# Designing a minibinder for a RimJ/RimL acetyltransferase

A lone tryptophan sits in a loop of the target site, among other loops, short stretches of helix and several arginines. The target is a RimJ/RimL family protein N-acetyltransferase from Rhodobacterales, and the binder is a 64-residue helical miniprotein. Every structure and every effect on binding here comes from computation, not experiment.

Target sequence: MIETDRLLLRPFEPRDLAAFAAINADPRVMRYFPSPKTDAETAEMLDRCAERWRTVGLAFSAVTDRDGRLLGMCGLHRPEGLPISPCVEIGWRLTPSAWGKGIASEAARAWLAWGWGQGLSEILAYTPTLNAPSRAVMARIGMAEAPELAFDHPEIAEGHPLRPMFVARIRRPAWPPSSPCAR

Starting binder: SEEEILENYLEFVALALKIFLDYAPKVSPEYAFYGLDIFLADVEDLIEEYEESLEEYREEERRR

Structure prediction before any mutation:
């Protein structure tokens, strides 16, 4: 569990299903996905995330406010079968009521710091090229564009507008935040 | 501050516009309209976020 000023970051639990299913069914949230997820697909995702915490040691995770209300998902993941694999990616997905308040950036920064503490040296993010909101968050948390890593998502049909993926990268800082030499 | 809220909104609008302008000439007219629809939807969301942020900021200022 990770705590931030406003957030609790923890592995998904079965109680998250109803709230996360509503998020995954919302067409505003899923604008940059070919289709929203069914309740069954969300349940499978929660089970896989819980399993990955046990077997891999990192997974996409629940983002809650301090009262325990689910706001969405943020965390690290090891994607399989992509041109950028093997890597560690960071991702987020929040309910619309959480947008525009810096919550994605707050959660993502906490996961980056956690990842550096686990010995990771580099973390990627990818999203459809058209996904301006996520690309803005990537920039805000200090990720640099990596156009040499851009790819077409193999599971999205050729010609589909969402198929081209934008990739950003961040490397472990040589100057950790507690270092007296930050230049 | 109200200036920081406005700056964040304008940065998002500028980024969304840049992404659309880079995308549209590279695709068929049908897909260019898809990209335009995405841009307009993003701006509409940003306007709502900006208005909510201003209302919350002004509410906090009144409590002081």
């Amino acid at each position: 569990m990770i705590e931030t000023d406003r957030l609790l970051l923890r592995p998904f639990e079965p109680r998250d299903l109803a709230a996360f299913a509503a998020i995954n069914a919302d067409p505003r949230v899923m604008r940059y996905f070919p289709s929203p997820k069914t309740d069954a697909e969300t349940a499978e995702m929660l089970d896989r995330c819980a399993e990955r915490w046990r077997t891999v040691g990192l997974a996409f995770s629940a983002v809650t406010d301090r009262d325990g209300r689910l706001l969405g998902m943020c965390g690290l993941h090891r994607p399989e079968g992509l041109p950028i694999s093997p890597c560690v990616e960071i991702g987020w997905r929040l309910t619309p009521s959480a947008w525009g308040k810096g919550i994605a950036s707050e959660a993502a920064r906490a996961w980056l710091a956690w990842g550096w503490g686990q010995g990771l040296s580099e973390i990627l993010a990818y999203t459809p090229t058209l996904n301006a909101p996520s690309r803005a968050v990537m920039a805000r948390i200090g990720m640099a564009e990596a156009p040499e890593l851009a790819f077409d998502h193999p599971e999205i049909a050729e010609g589909h507008p969402l198929r081209p993926m934008f990739v950003a990268r961040i490397r472990r800082p040589a100057w950790p935040p507690s270092s007296p030499c930050a230049r | 501050s109200e200036e920081e809220i406005l700056e964040n909104y304008l940065e998002f609008v500028a980024l969304a516009l840049k992404i659309f302008l880079d995308y549209a000439p590279k695709v068929s007219p049908e897909y260019a309209f898809y990209g335009l629809d995405i841009f307009l939807a993003d701006v509409e969301d940003l306007i709502e976020e900006y208005e909510e942020s201003l209302e919350e900021y002004r509410e906090e200022e009144r409590r002081r």

At the start, the binder's first helix lays Phe12, Leu15, Ile19 and Tyr23 along the target between Leu130 and Ala136. Its second helix reaches from target Pro161, past Arg31 and Arg28, to the tryptophan, Trp99. Each variant is made from the best design so far and compared with it, and only predicted improvements are carried forward. Substitutions are always in the binder.

## 1. Leu15→Pro

Our read on Leu15→Pro is a predicted loss in affinity. Leucine in the first helix rests against target Arg135 and Ala136, whereas proline makes no lasting contact. Proline also lacks the backbone NH that a helix needs, so it probably costs both packing and helical stability.

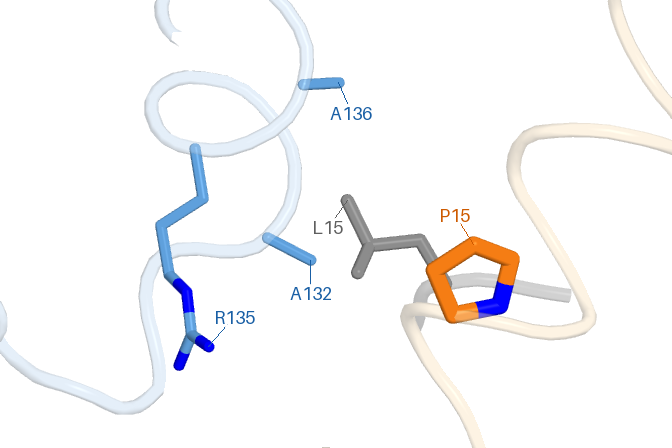
Leu15→Pro, with the old side chain in gray, the new one in orange, and target Ala132, Arg135 and Ala136 in blue. In every panel, a dashed line is a polar contact in that particular model; some don't hold up in repeat predictions, and the text doesn't count them.

## 2. Ile19→Trp

What Ile19→Trp does is sharply reduce predicted binding. Isoleucine, one turn further along, fits against target Leu130, Ala132 and Arg135. Tryptophan may be too large for that space, but the variant cannot be placed reliably on the target, so its contacts are unknown.

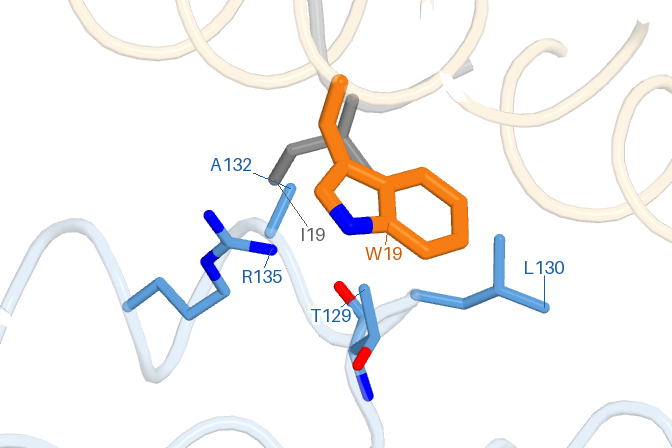
Ile19→Trp, overlaid on the earlier design's pose, with target Thr129, Leu130, Ala132 and Arg135.

## 3. Glu49→Gln

Through Glu49→Gln, the binder's predicted affinity rises. Both side chains reach from the second helix to target Trp99 and Gly100. Since shape and partners hardly change, a likely explanation is that a neutral amide is easier than a carboxylate to shield from water beside the indole ring. Gln49 is carried forward.

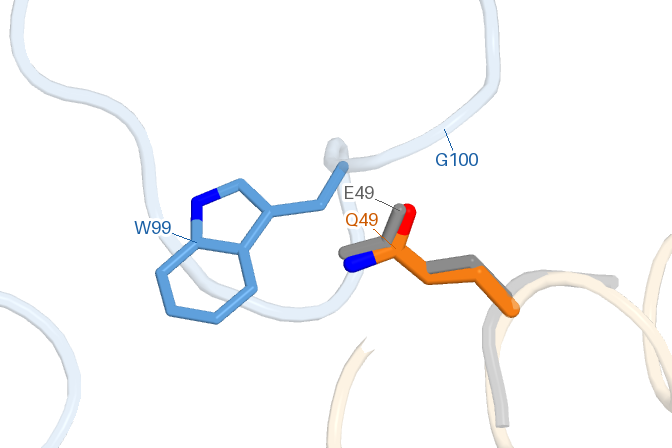
Glu49→Gln beside target Trp99 and Gly100.

## 4. Tyr23→Phe

The prediction classes Tyr23→Phe as affinity-enhancing. Tyrosine in the first helix touches target Leu130, while phenylalanine meets both Leu130 and Pro161. Removing the hydroxyl seems to let the ring settle between these nonpolar residues. Binder Tyr9 also gains a hydrogen bond to the backbone of target Gly100. Phe23 is kept.

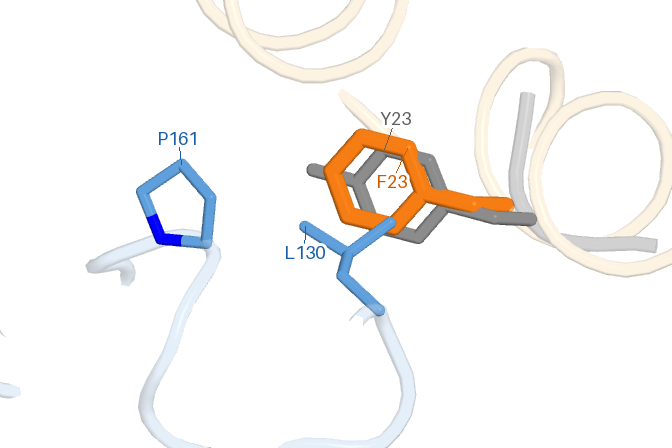
Tyr23→Phe with target Leu130 and Pro161.

## 5. Glu56→Gln

With Glu56→Gln, modelled binding holds steady against the best design so far. Glu56, far along the second helix, pairs with target Lys101 in the starting design but by now only grazes it. Glutamine has no consistent partner, and apparently little is lost. Glu56 stays.

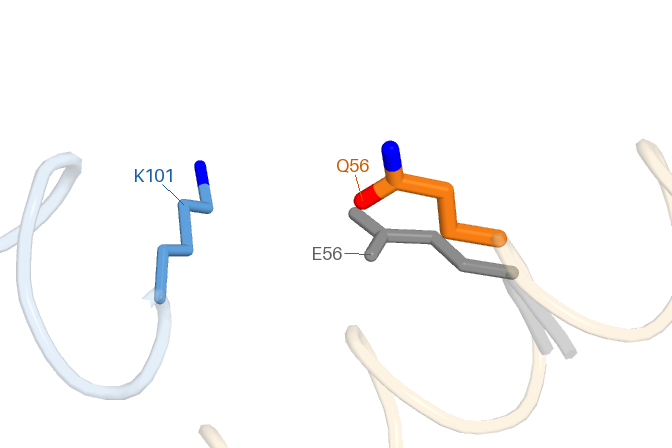
Glu56→Gln near target Lys101.

## 6. Phe23→Val

Phe23→Val reads as a probable loss in computed affinity. Valine keeps target Leu130 and adds Thr129, but no longer reaches Pro161. New contacts elsewhere, including binder Val27 against that proline, come with the loss of binder Tyr9's hydrogen bond and of Leu15's contact with target Ala136. The rearrangement apparently cannot replace the ring.

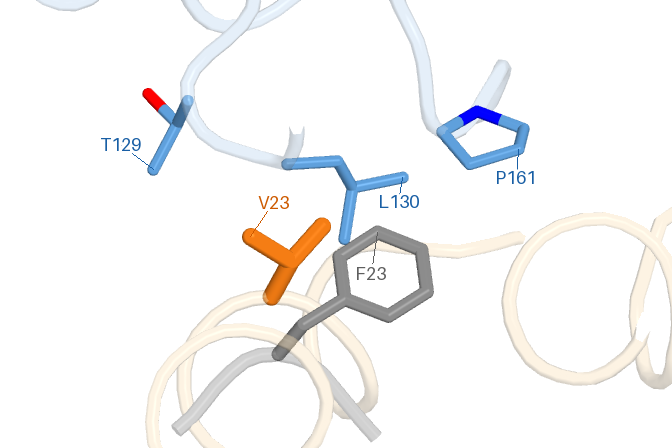
Phe23→Val with target Thr129, Leu130 and Pro161.

## 7. Phe23→Met

The predicted effect of Phe23→Met is to reduce binding. Methionine touches target Leu130 but misses Pro161, and binder Tyr9 and Leu15 lose the same contacts as with valine, although others form elsewhere. Together, these variants suggest that hydrophobicity alone is insufficient: the side chain should span both target loops. Phe23 remains.

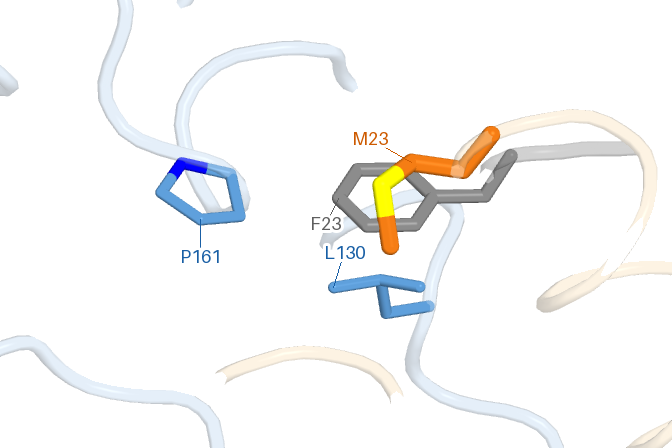
Phe23→Met beside target Leu130 and Pro161.

## 8. Tyr31→Asn

When the binder takes on Tyr31→Asn, its expected affinity rises. In the best design so far, this second-helix tyrosine lies against target Gly159 and Pro161 without the hydrogen bond it has at the start. Asparagine keeps the proline contact and bonds to the Gly159 backbone. A short amide may suit this loop's geometry better, and Asn31 is adopted.

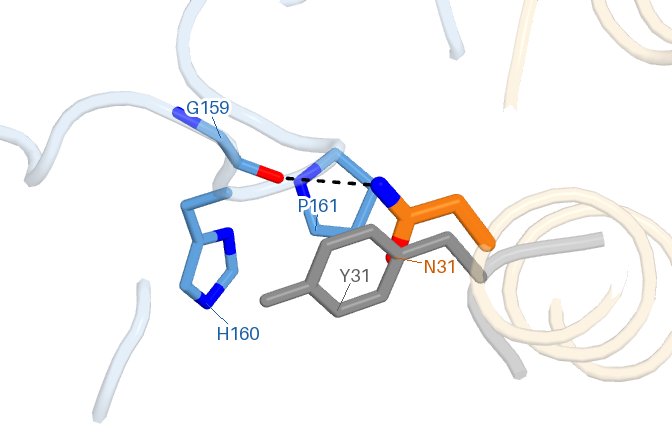
Tyr31→Asn with target Gly159, His160 and Pro161.

## 9. Gln49→Ile

Gln49→Ile is classed as affinity-neutral in the model. Isoleucine covers target Trp99 and Gly100 as glutamine does, while binder Phe12 loses touch with target Ala136. That two different uncharged residues perform alike supports the idea that glutamate's charge is the drawback here. Gln49 stays.

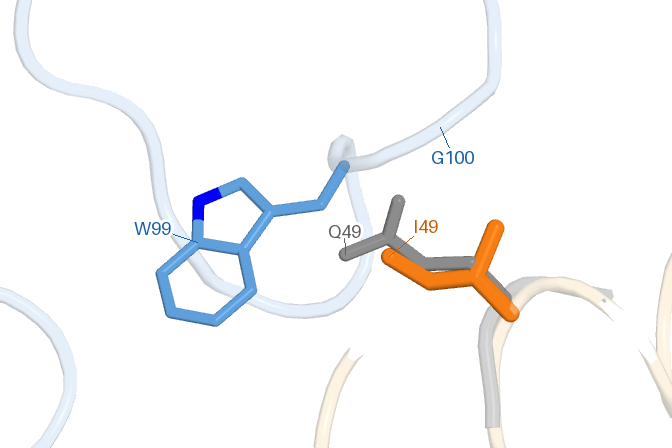
Gln49→Ile against target Trp99 and Gly100.

## 10. Phe12→Tyr + Ile19→Val

With Phe12→Tyr + Ile19→Val, predicted binding stays about level. In the first helix, Tyr12 gives up target Ala132 and Pro133, keeps Ala136 and hydrogen-bonds to Arg140. Val19 retains target Leu130 and Ala132 but loses Arg135. The effects could cancel or could both be small, and neither substitution is kept.

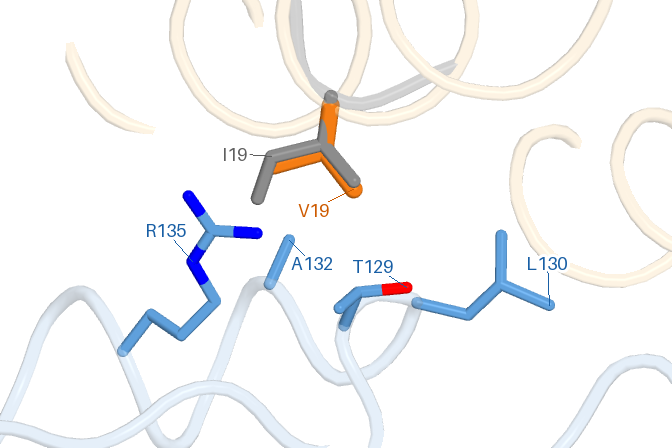
Ile19→Val with target Thr129, Leu130, Ala132 and Arg135.

## 11. Asn31→Ser

Our read on Asn31→Ser is no real difference in predicted affinity. Serine only brushes target Gly159 and Pro161, giving up the backbone hydrogen bond, while binder Tyr34 picks up target His160. The bond therefore seems dispensable, and small size may be part of asparagine's advantage over tyrosine. Asn31 remains.

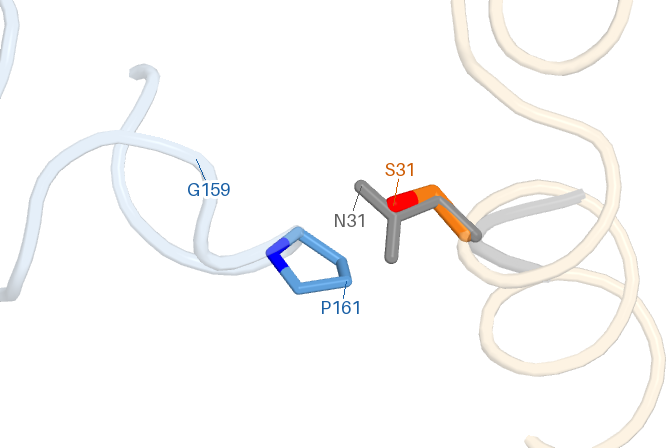
Asn31→Ser near target Gly159 and Pro161.

## 12. Phe12→Asp + Asp42→Glu

What Phe12→Asp + Asp42→Glu does is boost predicted binding. Position 12 trades nonpolar contact with target Ala132, Pro133 and Ala136 for a salt bridge to Arg140. In the second helix, the longer Glu42 drops aspartate's salt bridge to target Arg31, keeps the hydrogen bond to Tyr32 and the contact with Pro133, and bonds to the Ala132 backbone. Either substitution could supply the gain, and both are carried forward.

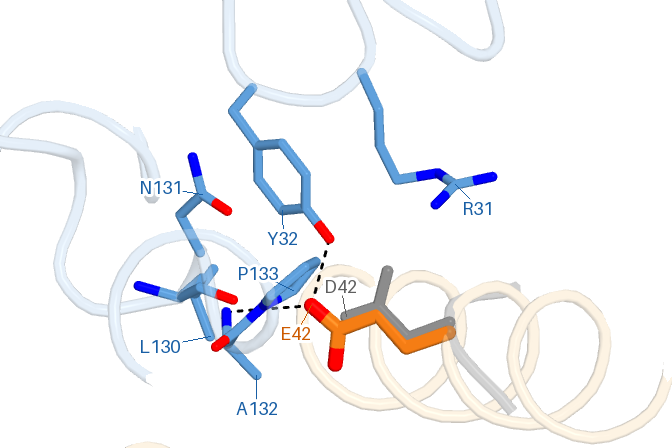
Asp42→Glu among target Arg31, Tyr32, Leu130, Asn131, Ala132 and Pro133.

## 13. Ile38→Phe

Through Ile38→Phe, computed affinity falls steeply. Isoleucine in the second helix sits against target Arg31 and Tyr32, and phenylalanine extends to Leu130 and Leu162 as well. However, binder Tyr34 loses those same two leucines, and binder Glu42 loses its hydrogen bond to target Tyr32. The ring appears to win its contacts by crowding out its neighbors.

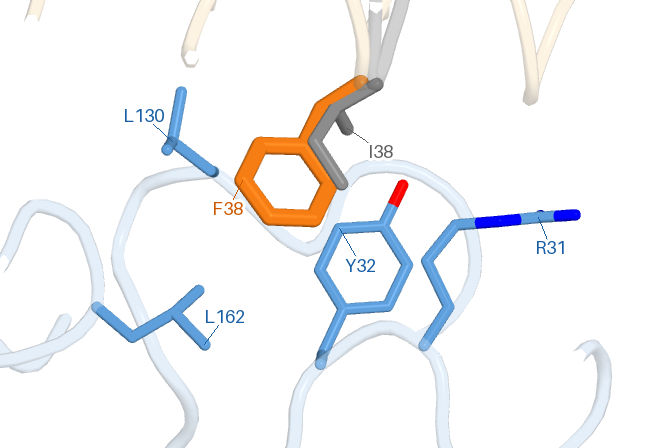
Ile38→Phe with target Arg31, Tyr32, Leu130 and Leu162.

## 14. Asp12→Phe + Asn31→Tyr

The prediction classes Asp12→Phe + Asn31→Tyr as strongly affinity-reducing. Both starting aromatics recover their packing, at the expense of the salt bridge to target Arg140 and the hydrogen bond to Gly159. Binder Glu42 also switches from the target's Ala132 backbone to Arg31, and binder Gln49 slips off target Gly100. The loss cannot be assigned to either substitution alone.

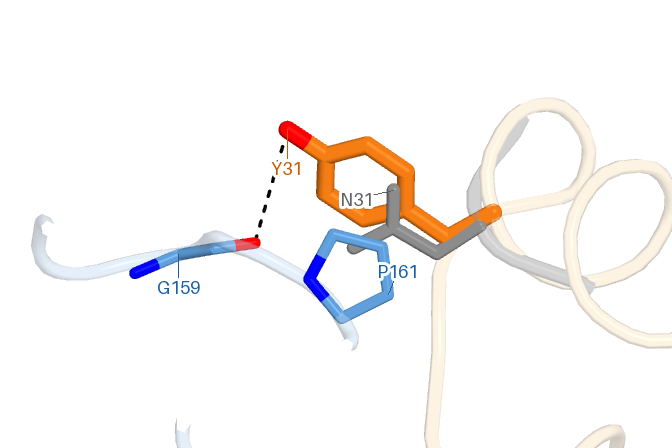
Asn31→Tyr beside target Gly159 and Pro161.

## 15. Asn31→His + Ile38→Val

With Asn31→His + Ile38→Val, modelled binding deteriorates. Histidine preserves the bond to target Gly159 and the contact with Pro161, while the shorter valine keeps target Tyr32 but loses Arg31. Binder Glu42 lets go of the target's Ala132 backbone, though binder Glu56 regains its salt bridge to target Lys101. Thinner packing at position 38 or added bulk at position 31 could be responsible.

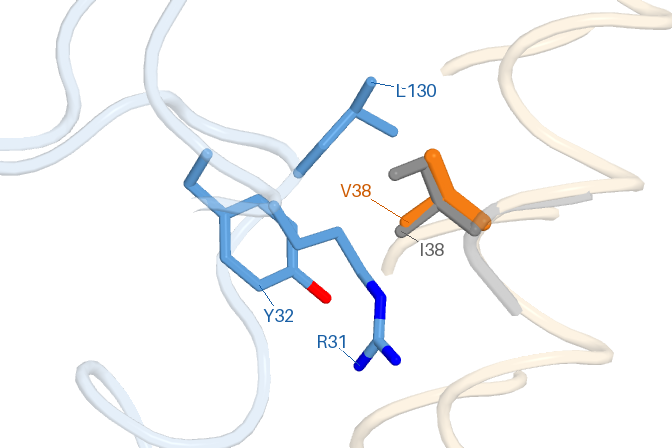
Ile38→Val with target Arg31, Tyr32 and Leu130.

## 16. Ile19→Glu

Ile19→Glu reads as a large loss in predicted affinity. Glutamate forms a salt bridge with target Arg135 but abandons Leu130. Again binder Glu42 loses its backbone bond and Glu56 pairs with target Lys101. The new ion pairs probably cannot repay the cost of putting a charge into a largely nonpolar spot.

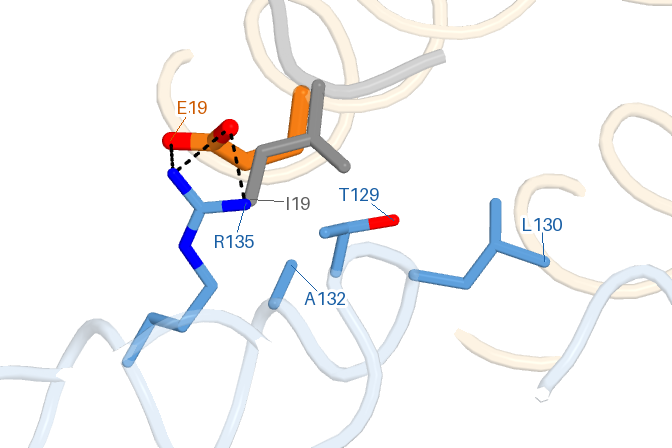
Ile19→Glu among target Thr129, Leu130, Ala132 and Arg135.

## 17. Asp12→Ser

What Asp12→Ser does is leave expected binding much as it was. Serine loses the salt bridge to target Arg140 and finds no stable replacement, while binder Ile38 gains contact with target Leu130. This argues against crediting that bridge alone for the gain in variant 12. Asp12 stays.

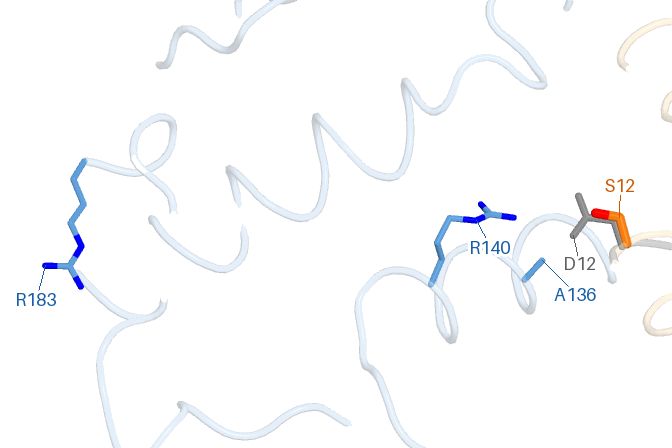
Asp12→Ser with target Ala136, Arg140 and Arg183.

## 18. Ala16→Leu

When the binder takes on Ala16→Leu, its predicted affinity falls. Alanine in the first helix scarcely reaches target Ala132, whereas leucine presses against it. Binder Glu42 loses its bond to that residue's backbone and pairs with target Arg31 instead, which suggests that leucine takes up room the glutamate needs.

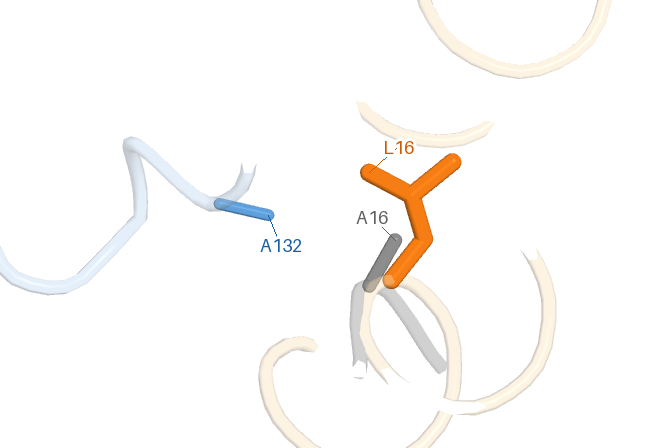
Ala16→Leu beside target Ala132.

## What this target wants from a binder

The best design overall is variant 12, which is predicted to bind far better than the start. It carries Phe12→Asp + Tyr23→Phe + Tyr31→Asn + Asp42→Glu + Glu49→Gln.

Final binder: SEEEILENYLEDVALALKIFLDFAPKVSPENAFYGLDIFLAEVEDLIEQYEESLEEYREEERRR

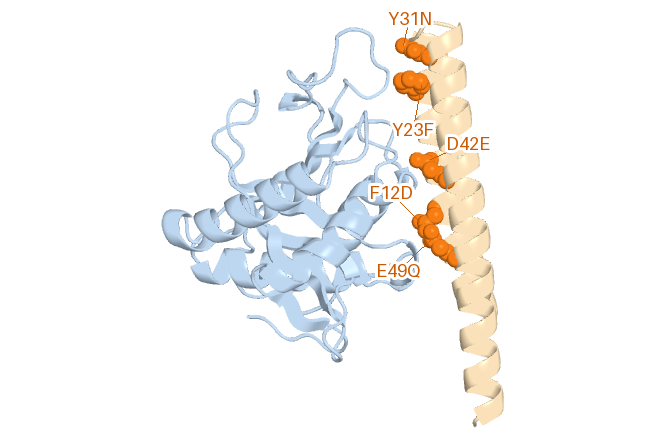
The final complex, with the target in pale blue, the binder in pale orange and the side chains that differ from the start as orange spheres.

The predictions favor a closely fitted nonpolar center around target Leu130. On the binder, this means a medium-sized branched side chain at 19, phenylalanine at 23 to reach target Pro161, and room for Tyr34 against target Leu162. Binder Leu15 and Ile38 extend the packing to target Ala136 and to Arg31 and Tyr32, respectively.

Around that center, they favor a small polar residue at binder position 31 and an uncharged one at 49, facing target Trp99. Aspartate or serine serves at 12 alongside Glu42, which hydrogen-bonds to target Tyr32 and the Ala132 backbone. Binder Asp45 pairs with target Arg28 and Arg31, and Glu48 with Arg28, although no variant tests these two acids.

The predictions disfavor proline at binder position 15, tryptophan or glutamate at 19, valine or methionine at 23, and extra bulk at 16 or 38. An added contact or salt bridge should always be weighed against the interactions it displaces.